Designing a minibinder against shikimate kinase

The binder covers a patch of shikimate kinase formed by two helical stretches and the loop between them. Alanine, glycine and larger hydrophobic residues make up much of this surface, alongside charged side chains. The enzyme comes from Pseudomonadota, and the sequence used here may be a single domain of it.

Target sequence: MIKINKIILLVGLIGSGKTSVGKRLAKKLNLPFIDGDQEIEKAAGLSVIDVFKCFGMEEYRAGEERIMKRLLSGSPCVLASGGGAFVADQTRQLAKKTALTVWLKADIDVLYNRTTGRKRRPFLQCSDSKIKSKLQTYIDAEYPYYSEADIVVETKNEAVDNTVERVLKAITGHINQSPKEKAVS

Starting design, a minibinder of 66 residues: SSELEEKIEEVVESAINFLAFMTDELNTEEKVEKARKELRKILRENPSDLKETAIQYQKDFLKKNR

A model of the two together, with the target as the first chain:
């Protein structure tokens, strides 16, 4: 079992499996699991939807940046980032310094299958018939930033444990081959 | 009334805690208490819709201290 002394930050769109993969990954690594959206809600005293509804996207993004700064300065854990948190330049640059970043990349059909019929999908508040076009807008806008992650792991229509195993192997391989990680020994 | 004052205090507490999360301006207990007093006064002057009044106060505060 490898020991991880860093934050492992999972990034990716809604439907990419950040929570399900993140919880299992955290258990296998004996680390806490932290959900960024839940931390925003705890700090704000409001749901993510209510923060957006009452104060708009600009204020929601500001709160997201504040919570991410706090979490990325903290102790080792598996952290699932909220929505577009990695798109924010200051958050992304801090994450590059303090965390091992993992993009859970899914194609649009996987994202669509995992988001249709869901009631809790902040920033996808639209009819099911419009989900694919909204997802494509997010793909076009956000994937360039996710591509700056240290590690990319594709998610598929498969058992979540298969994805977790690929993430574990990718993390182990990255740590063994990274000059930064080897220099710490 | 005491029921109204209790409701006002609940709204003040929730609204100011949110502002303290959203900005560095409320970084001392003195500043927090000043903001509580300001909002409490506004809510007493506009008791018919405490929640909407508090949300407007929060929006104005964030705009001023962004």
């Amino acid at each position: 079992m490898i020991k991880i002394n860093k934050i492992i930050l999972l990034v990716g769109l809604i439907g990419s499996g950040k929570t399900s993969v993140g919880k299992r990954l955290a258990k296998k690594l004996n680390l806490p699991f932290i959900d960024g959206d839940q931390e925003i809600e705890k700090a704000a005293g409001l749901s993510v939807i209510d923060v957006f509804k009452c104060f708009g996207m600009e204020e929601y993004r500001a709160g997201e940046e504040r919570i991410m700064k706090r979490l990325l300065s903290g102790s080792p854990c598996v952290l699932a980032s909220g929505g577009g948190a990695f798109v924010a330049d200051q958050t992304r640059q801090l994450a590059k310094k303090t965390a091992l970043t993992v993009w859970l990349k899914a194609d649009i059909d996987v994202l669509y299958n995992r988001t249709t019929g869901r009631k809790r999908r902040p920033f996808l508040q639209c009819s099911d018939s419009k989900i694919k076009s909204k997802l494509q807008t997010y793909i076009d806008a956000e994937y360039p930033y996710y591509s700056e992650a240290d590690i990319v792991v594709e998610t598929k229509n498969e058992a979540v444990d298969n994805t977790v195993e690929r993430v574990l192997k990718a993390i182990t391989g990255h740590i063994n081959q990274s000059p930064k990680e080897k220099a710490v020994s | 009334s005491s029921e109204l004052e209790e409701k006002i205090e609940e709204v003040v507490e929730s609204a100011i805690n949110f502002l303290a999360f959203m900005t560095d301006e409320l970084n001392t207990e003195e500043k927090v208490e000043k903001a509580r007093k300001e909002l409490r006064k506004i809510l007493r002057e506009n008791p018919s819709d405490l929640k909407e009044t508090a949300i407007q106060y929060q929006k104005d505060f964030l705009k001023k201290n962004r």

All structures and effects described here come from computation, with none measured by experiment.

In the starting model, the binder meets the target mainly through its first and third helices. On helix 1, F18 rests against target A44 and F55, and M22 against target E59 and G63. Binder F21 lies across target A43, A44, G63 and I67, and its backbone hydrogen-bonds to target R66, which also forms a salt bridge with D24 in the binder's adjoining loop.

On helix 3, binder I55, Q58 and K59 gather around target F55, and K59 also hydrogen-bonds to the backbone of target C54. Binder L62 touches target E59, which pairs with the binder's own R66. Each trial alters the working design, meaning the best one so far.

Trial 1 makes the change L62R, and the modelled interface deteriorates sharply. The leucine lies against target E59, so an arginine might seem a natural partner for that acid, yet the variant cannot be placed on the target with confidence. A nearby opposite charge does not guarantee a salt bridge, which also needs suitable geometry.

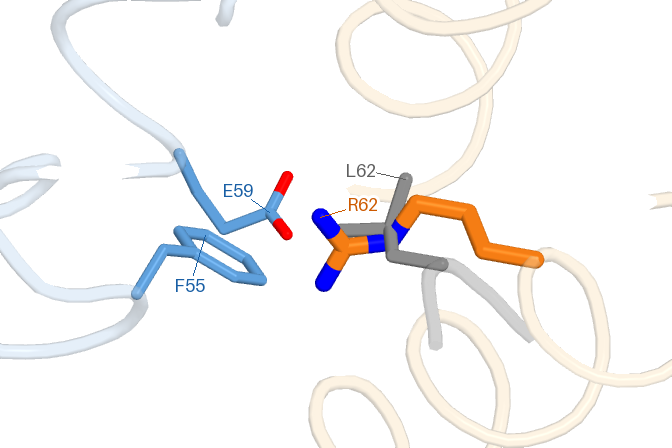
L62R beside target F55 and E59, with the old side chain in gray, the new one in orange and target residues in blue. Here and below, any dashes link polar atoms that lie close in one sampled model; some don't hold up in repeat predictions, and the text doesn't count them.

Trial 2 tries F21R, which also makes the modelled interface deteriorate severely. The phenylalanine covers target A43, A44, G63 and I67, whereas arginine yields no reliable pose. Small residues let a flat ring come close to a helix, and this nonpolar surface probably offers little to compensate for burying a charge.

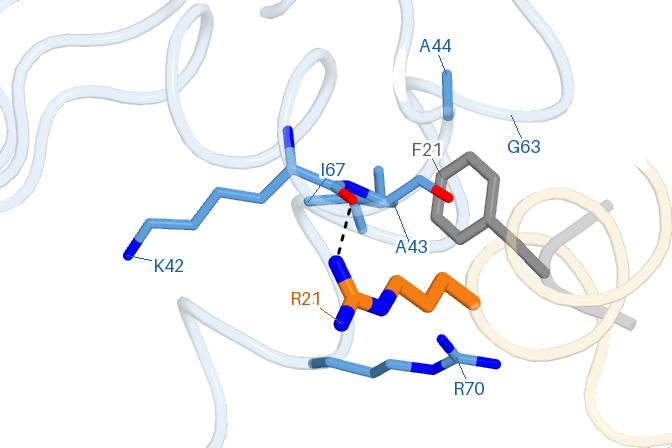
F21R with target K42, A43, A44, G63, I67 and R70.

With F18I+M22D+L62N in trial 3, the modelled interface deteriorates greatly. Side chains that met target A44, F55, E59 and G63 are replaced together, and the binder's placement becomes uncertain. Loss of hydrophobic surface is a plausible cause, but this trial cannot assign it to any one change.

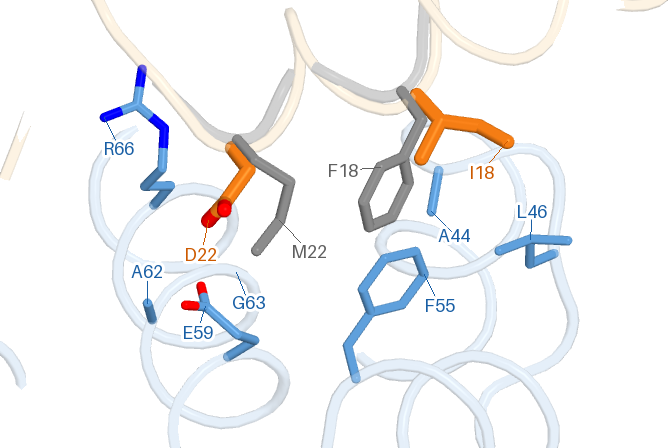
F18I and M22D laid onto the earlier design's pose, near target A44, L46, F55, E59, A62, G63 and R66.

Trial 4, E3D, leaves the modelled interface essentially unchanged. This position near the beginning of helix 1 has no steady contact with the target as either glutamate or aspartate, and the charge is the same. The change is not kept.

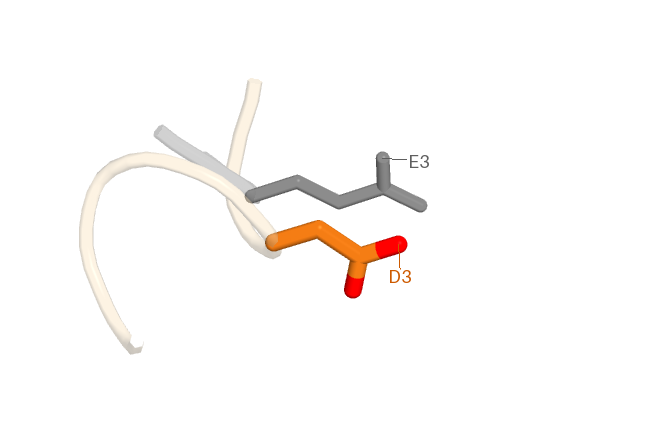
E3D on the binder, with no target residue close enough to be drawn.

In trial 5, M22L causes a large deterioration of the modelled interface. Methionine lies against target E59 and G63, while the leucine variant has no dependable pose. Both residues are hydrophobic, so shape is the likelier issue: a slender, flexible methionine may fit along the target helix where a branched leucine cannot.

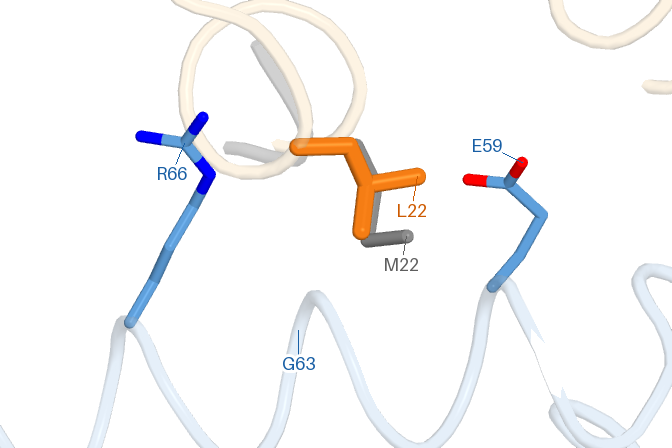
M22L with target E59, G63 and R66.

Trial 6 introduces F21W, and the modelled interface deteriorates steeply. No convincing arrangement replaces the phenylalanine's fit over target A43, A44, G63 and I67. Tryptophan is aromatic too, but its larger ring system may not fit. Taken with F21R, this suggests a site sensitive to size and shape. The starting sequence remains the working design.

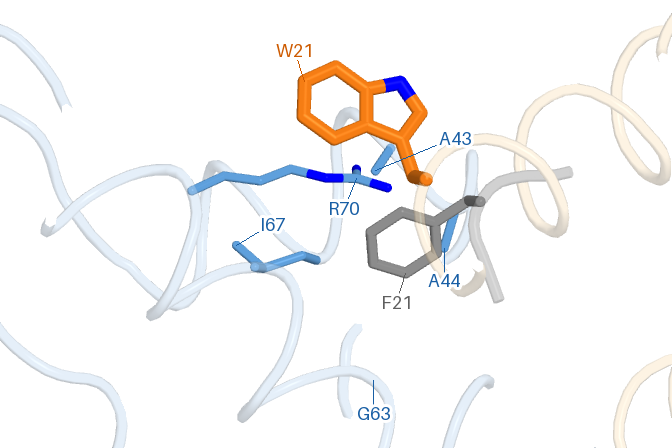
F21W with target A43, A44, G63, I67 and R70.

Trial 7 makes the change T23I, and the modelled interface improves. This residue sits in the loop after helix 1 and only grazes target R66, both before and after. Isoleucine keeps threonine's branching while giving up its hydroxyl, but the contacts do not explain the gain. T23I enters the working design.

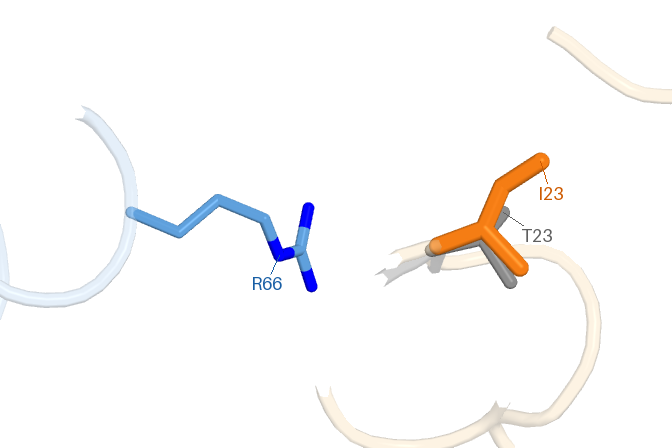
T23I beside target R66.

With N17Q in trial 8, the modelled interface improves again. The asparagine on helix 1 has no lasting contact, whereas glutamine hydrogen-bonds to the backbone of target K42 and A43 and rests against A44. Its extra methylene probably brings the amide within reach of the end of the target helix, where backbone carbonyls often lack partners.

Nearby binder residues gain contacts too: F18 with target V51, F21 with target R66, and M22 with target A62. N17Q is carried forward.

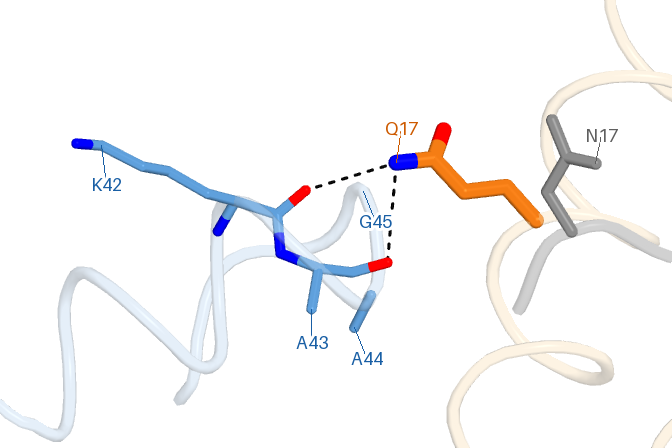
N17Q with target K42, A43, A44 and G45.

Trial 9 combines M22Q+N27D+Y57W, and the modelled interface holds about level. In the working design, binder M22 lies against target E59, A62 and G63, and its backbone hydrogen-bonds to target R66. Glutamine keeps that bond but trades the packing for hydrogen bonds to the side chain and backbone of target E59. Binder Q17 also gains contact with target G45, and binder L62 with target E59. Binder positions 27, in a loop, and 57, on helix 3, make no steady contact in either form. None of these changes is kept.

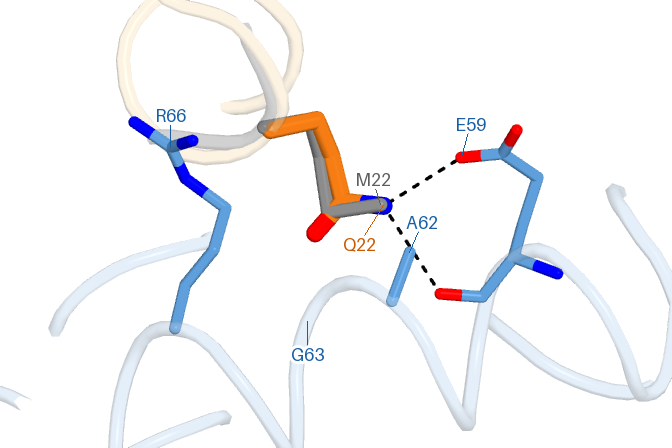
M22Q with target E59, A62, G63 and R66.

Trial 10 tests M22Q alone, and the modelled interface deteriorates. Glutamine again exchanges methionine's packing for hydrogen bonds to target E59, and binder L62 again touches that glutamate, but this time the backbone bond to target R66 is lost. The new polar contacts apparently do not repay what is given up. The comparison with trial 9 suggests that N27D and Y57W, singly or together, offset the cost there, so a neutral combination can conceal an unfavorable change.

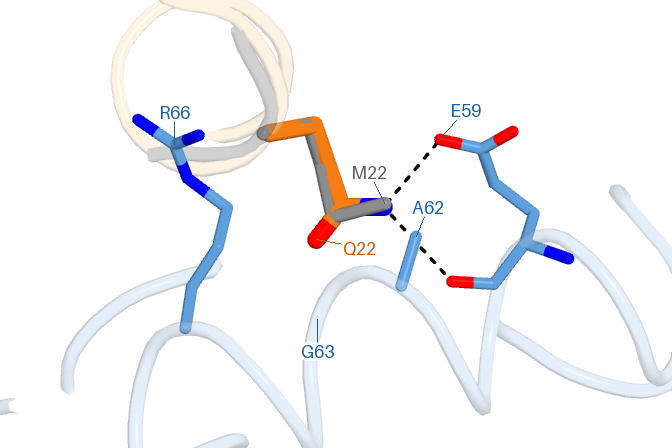
M22Q as a single change, with target E59, A62, G63 and R66.

In trial 11, M22D makes the modelled interface deteriorate drastically. The variant has no trustworthy pose to compare with methionine's contacts at target E59, A62 and G63. Aspartate is short and would bring a negative charge near target E59, which may be why it fares worse than glutamine. The results for leucine, glutamine and aspartate all fit a preference for a long, unbranched, nonpolar side chain.

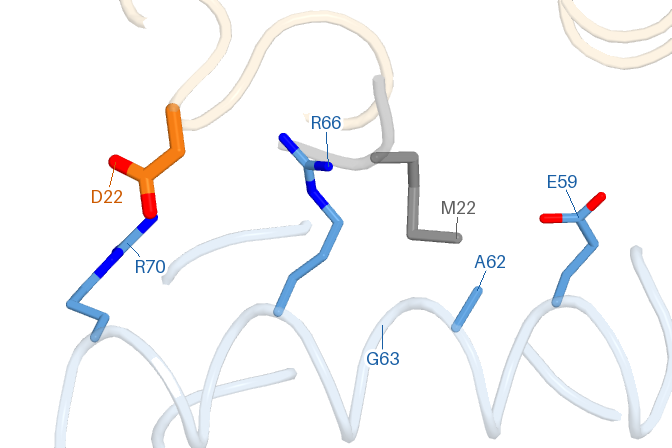
M22D laid onto the earlier design's pose, near target E59, A62, G63, R66 and R70.

Trial 12 brings in F18A, and the modelled interface deteriorates by a wide margin. Phenylalanine spans target A44, L46, V51 and F55, while alanine reaches only L46. The neighbors shift as well. Binder F21 gains target I40 but stops packing against target R66, binder M22 leaves target A62 and G63 for F55, and binder L62 meets target E59. The ring seems both to fill a hydrophobic patch and to set how helix 1 sits.

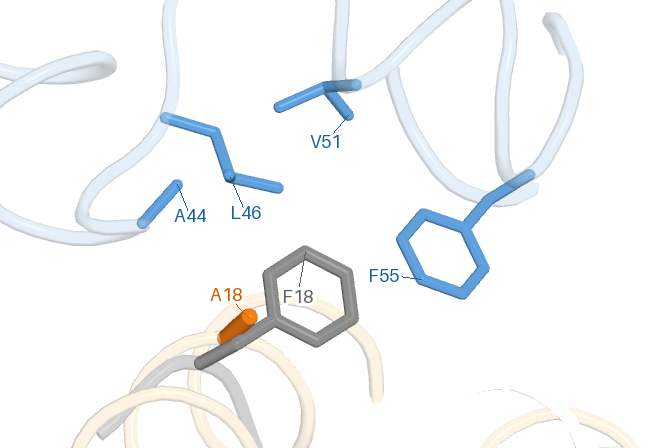
F18A with target A44, L46, V51 and F55.

The change in trial 13 is D24Y, and the modelled interface deteriorates strongly. The loop aspartate forms a salt bridge with target R66, whereas tyrosine hydrogen-bonds to that arginine and leans against it. Binder F18 also gains a backbone-to-backbone hydrogen bond with target A44, and binder L62 touches target F55. These additions do not rescue the design, which suggests that the charge pairing matters more here.

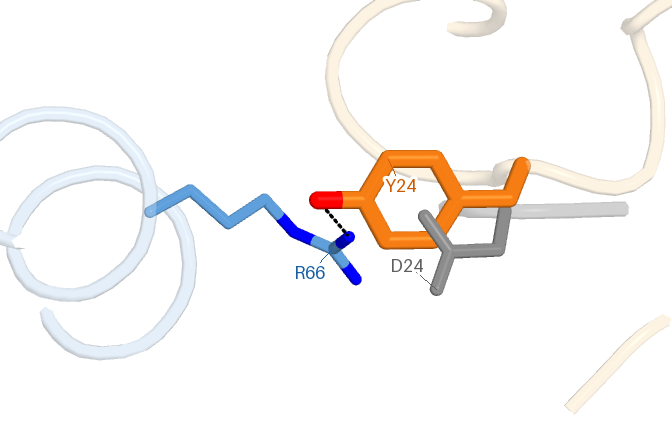
D24Y beside target R66.

Trial 14 applies F18W+I23T+Q58T, with a large deterioration of the modelled interface. Tryptophan retains target A44, V51 and F55 but loses L46, and the shorter threonine at binder position 58 only brushes the target F55 that glutamine lay against. Binder F21 no longer packs against target R66, and binder K59 loses its hydrogen bond to target C54. I23T undoes the earlier favorable change, though the residue still skims target R66. The contribution of each change cannot be separated.

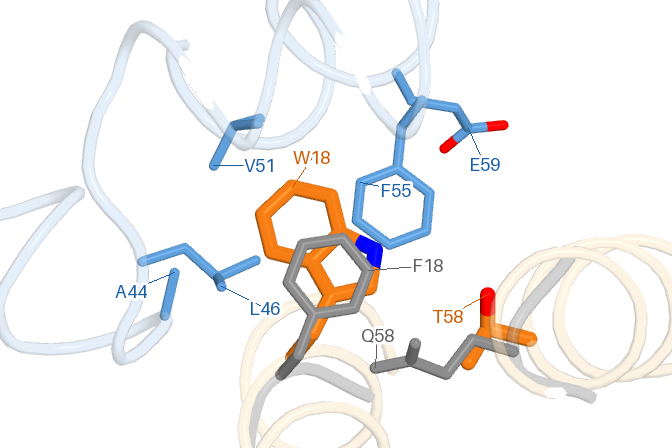
F18W and Q58T with target A44, L46, V51, F55 and E59.

Under F18Q in trial 15, the modelled interface deteriorates severely. A polar amide replaces the ring that covered target A44, L46, V51 and F55, and the binder can no longer be positioned reliably. Together with F18A, this points to a need for a sizeable hydrophobic side chain at binder position 18.

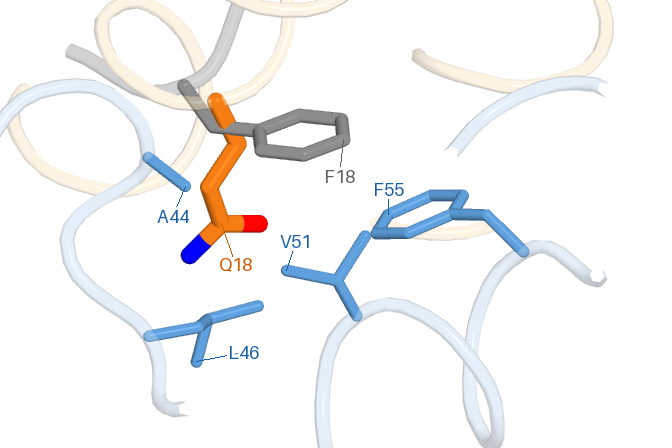
F18Q with target A44, L46, V51 and F55.

Trial 16 makes the binder changes F21M+M22L+R66Q, and the modelled interface deteriorates sharply. They remove the ring lying across both target helices, the methionine beside target G63, and the charge that paired with target E59. No credible pose emerges. M22L was already very unfavorable alone in the starting design, so this result says little about the other two changes.

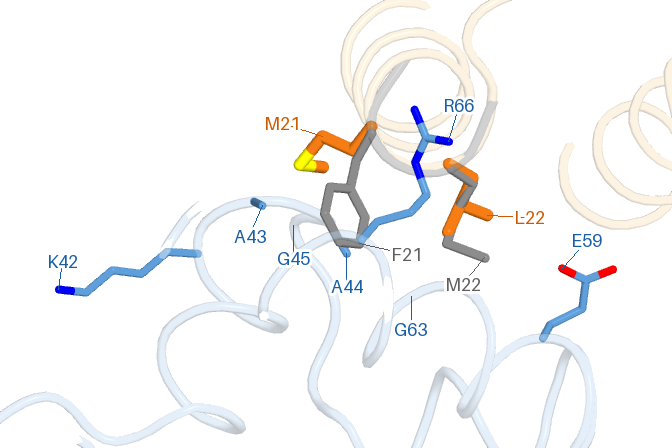
F21M and M22L laid onto the earlier design's pose, near target K42, A43, A44, G45, E59, G63 and R66.

Trial 17 combines A20K+E25A+A54S, and the modelled interface improves. These binder positions lie on helix 1, in the following loop and on helix 3, and none holds a steady contact with the target before or after. The changes make the binder's net charge more positive and might affect its local conformation, but the contacts offer no explanation, and no single change can be credited. All three are kept.

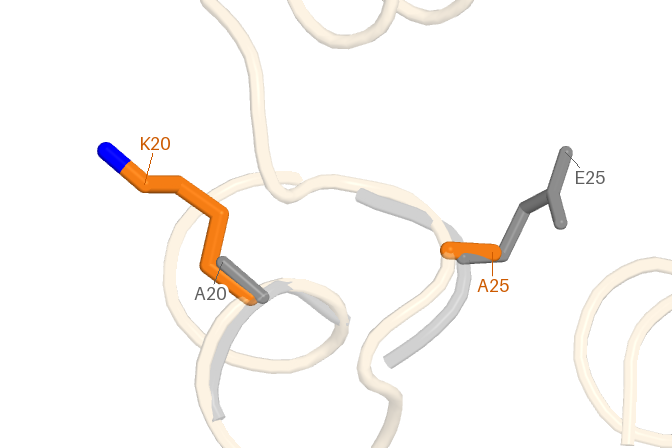
A20K and E25A on the binder, with no target residue close enough to be drawn.

The best design overall is the one from trial 17, which carries N17Q+A20K+T23I+E25A+A54S. Its modelled interface is greatly improved over the start and is predicted with confidence.

Final sequence: SSELEEKIEEVVESAIQFLKFMIDALNTEEKVEKARKELRKILRENPSDLKETSIQYQKDFLKKNR

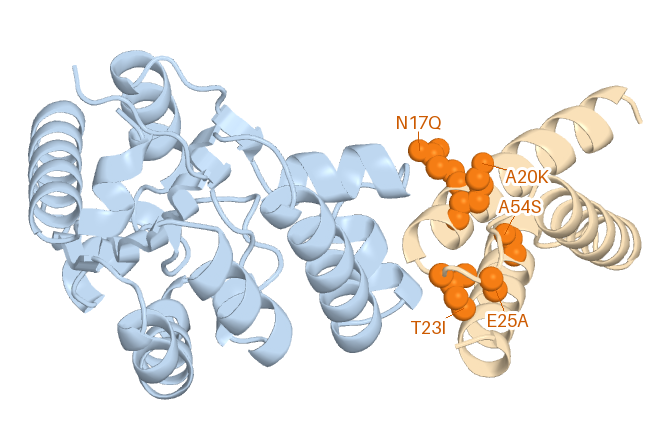
The whole final complex, with the target in pale blue, the binder in pale orange and the side chains that differ from the start as orange spheres.

Against this target, the predictions favor a closely fitted hydrophobic center on binder helix 1. That means phenylalanine at 18 over target A44, L46, V51 and F55, phenylalanine at 21 over target A43, A44, G63, R66 and I67, and a flexible methionine at 22 along target E59, A62 and G63.

Around this center, they favor a glutamine at binder position 17, long enough to reach the target backbone at K42, and an aspartate at 24 to pair with target R66. The best model also keeps binder I55, Q58 and K59 around target F55, the hydrogen bond from binder K59 to target C54, and the salt bridge from binder R66 to target E59, although none of these binder residues is tested alone. Isoleucine at 23 and the set of K20, A25 and S54 are favored in the binder for reasons the contacts leave open.

The predictions argue against a small or polar residue at binder position 18, a larger or charged one at 21, and a branched or polar one at 22. They also disfavor arginine at binder position 62, and trading the charge at 24 for tyrosine's extra contacts. At the center of this interface, even mild-looking substitutions such as F21W and M22L carry a large predicted cost.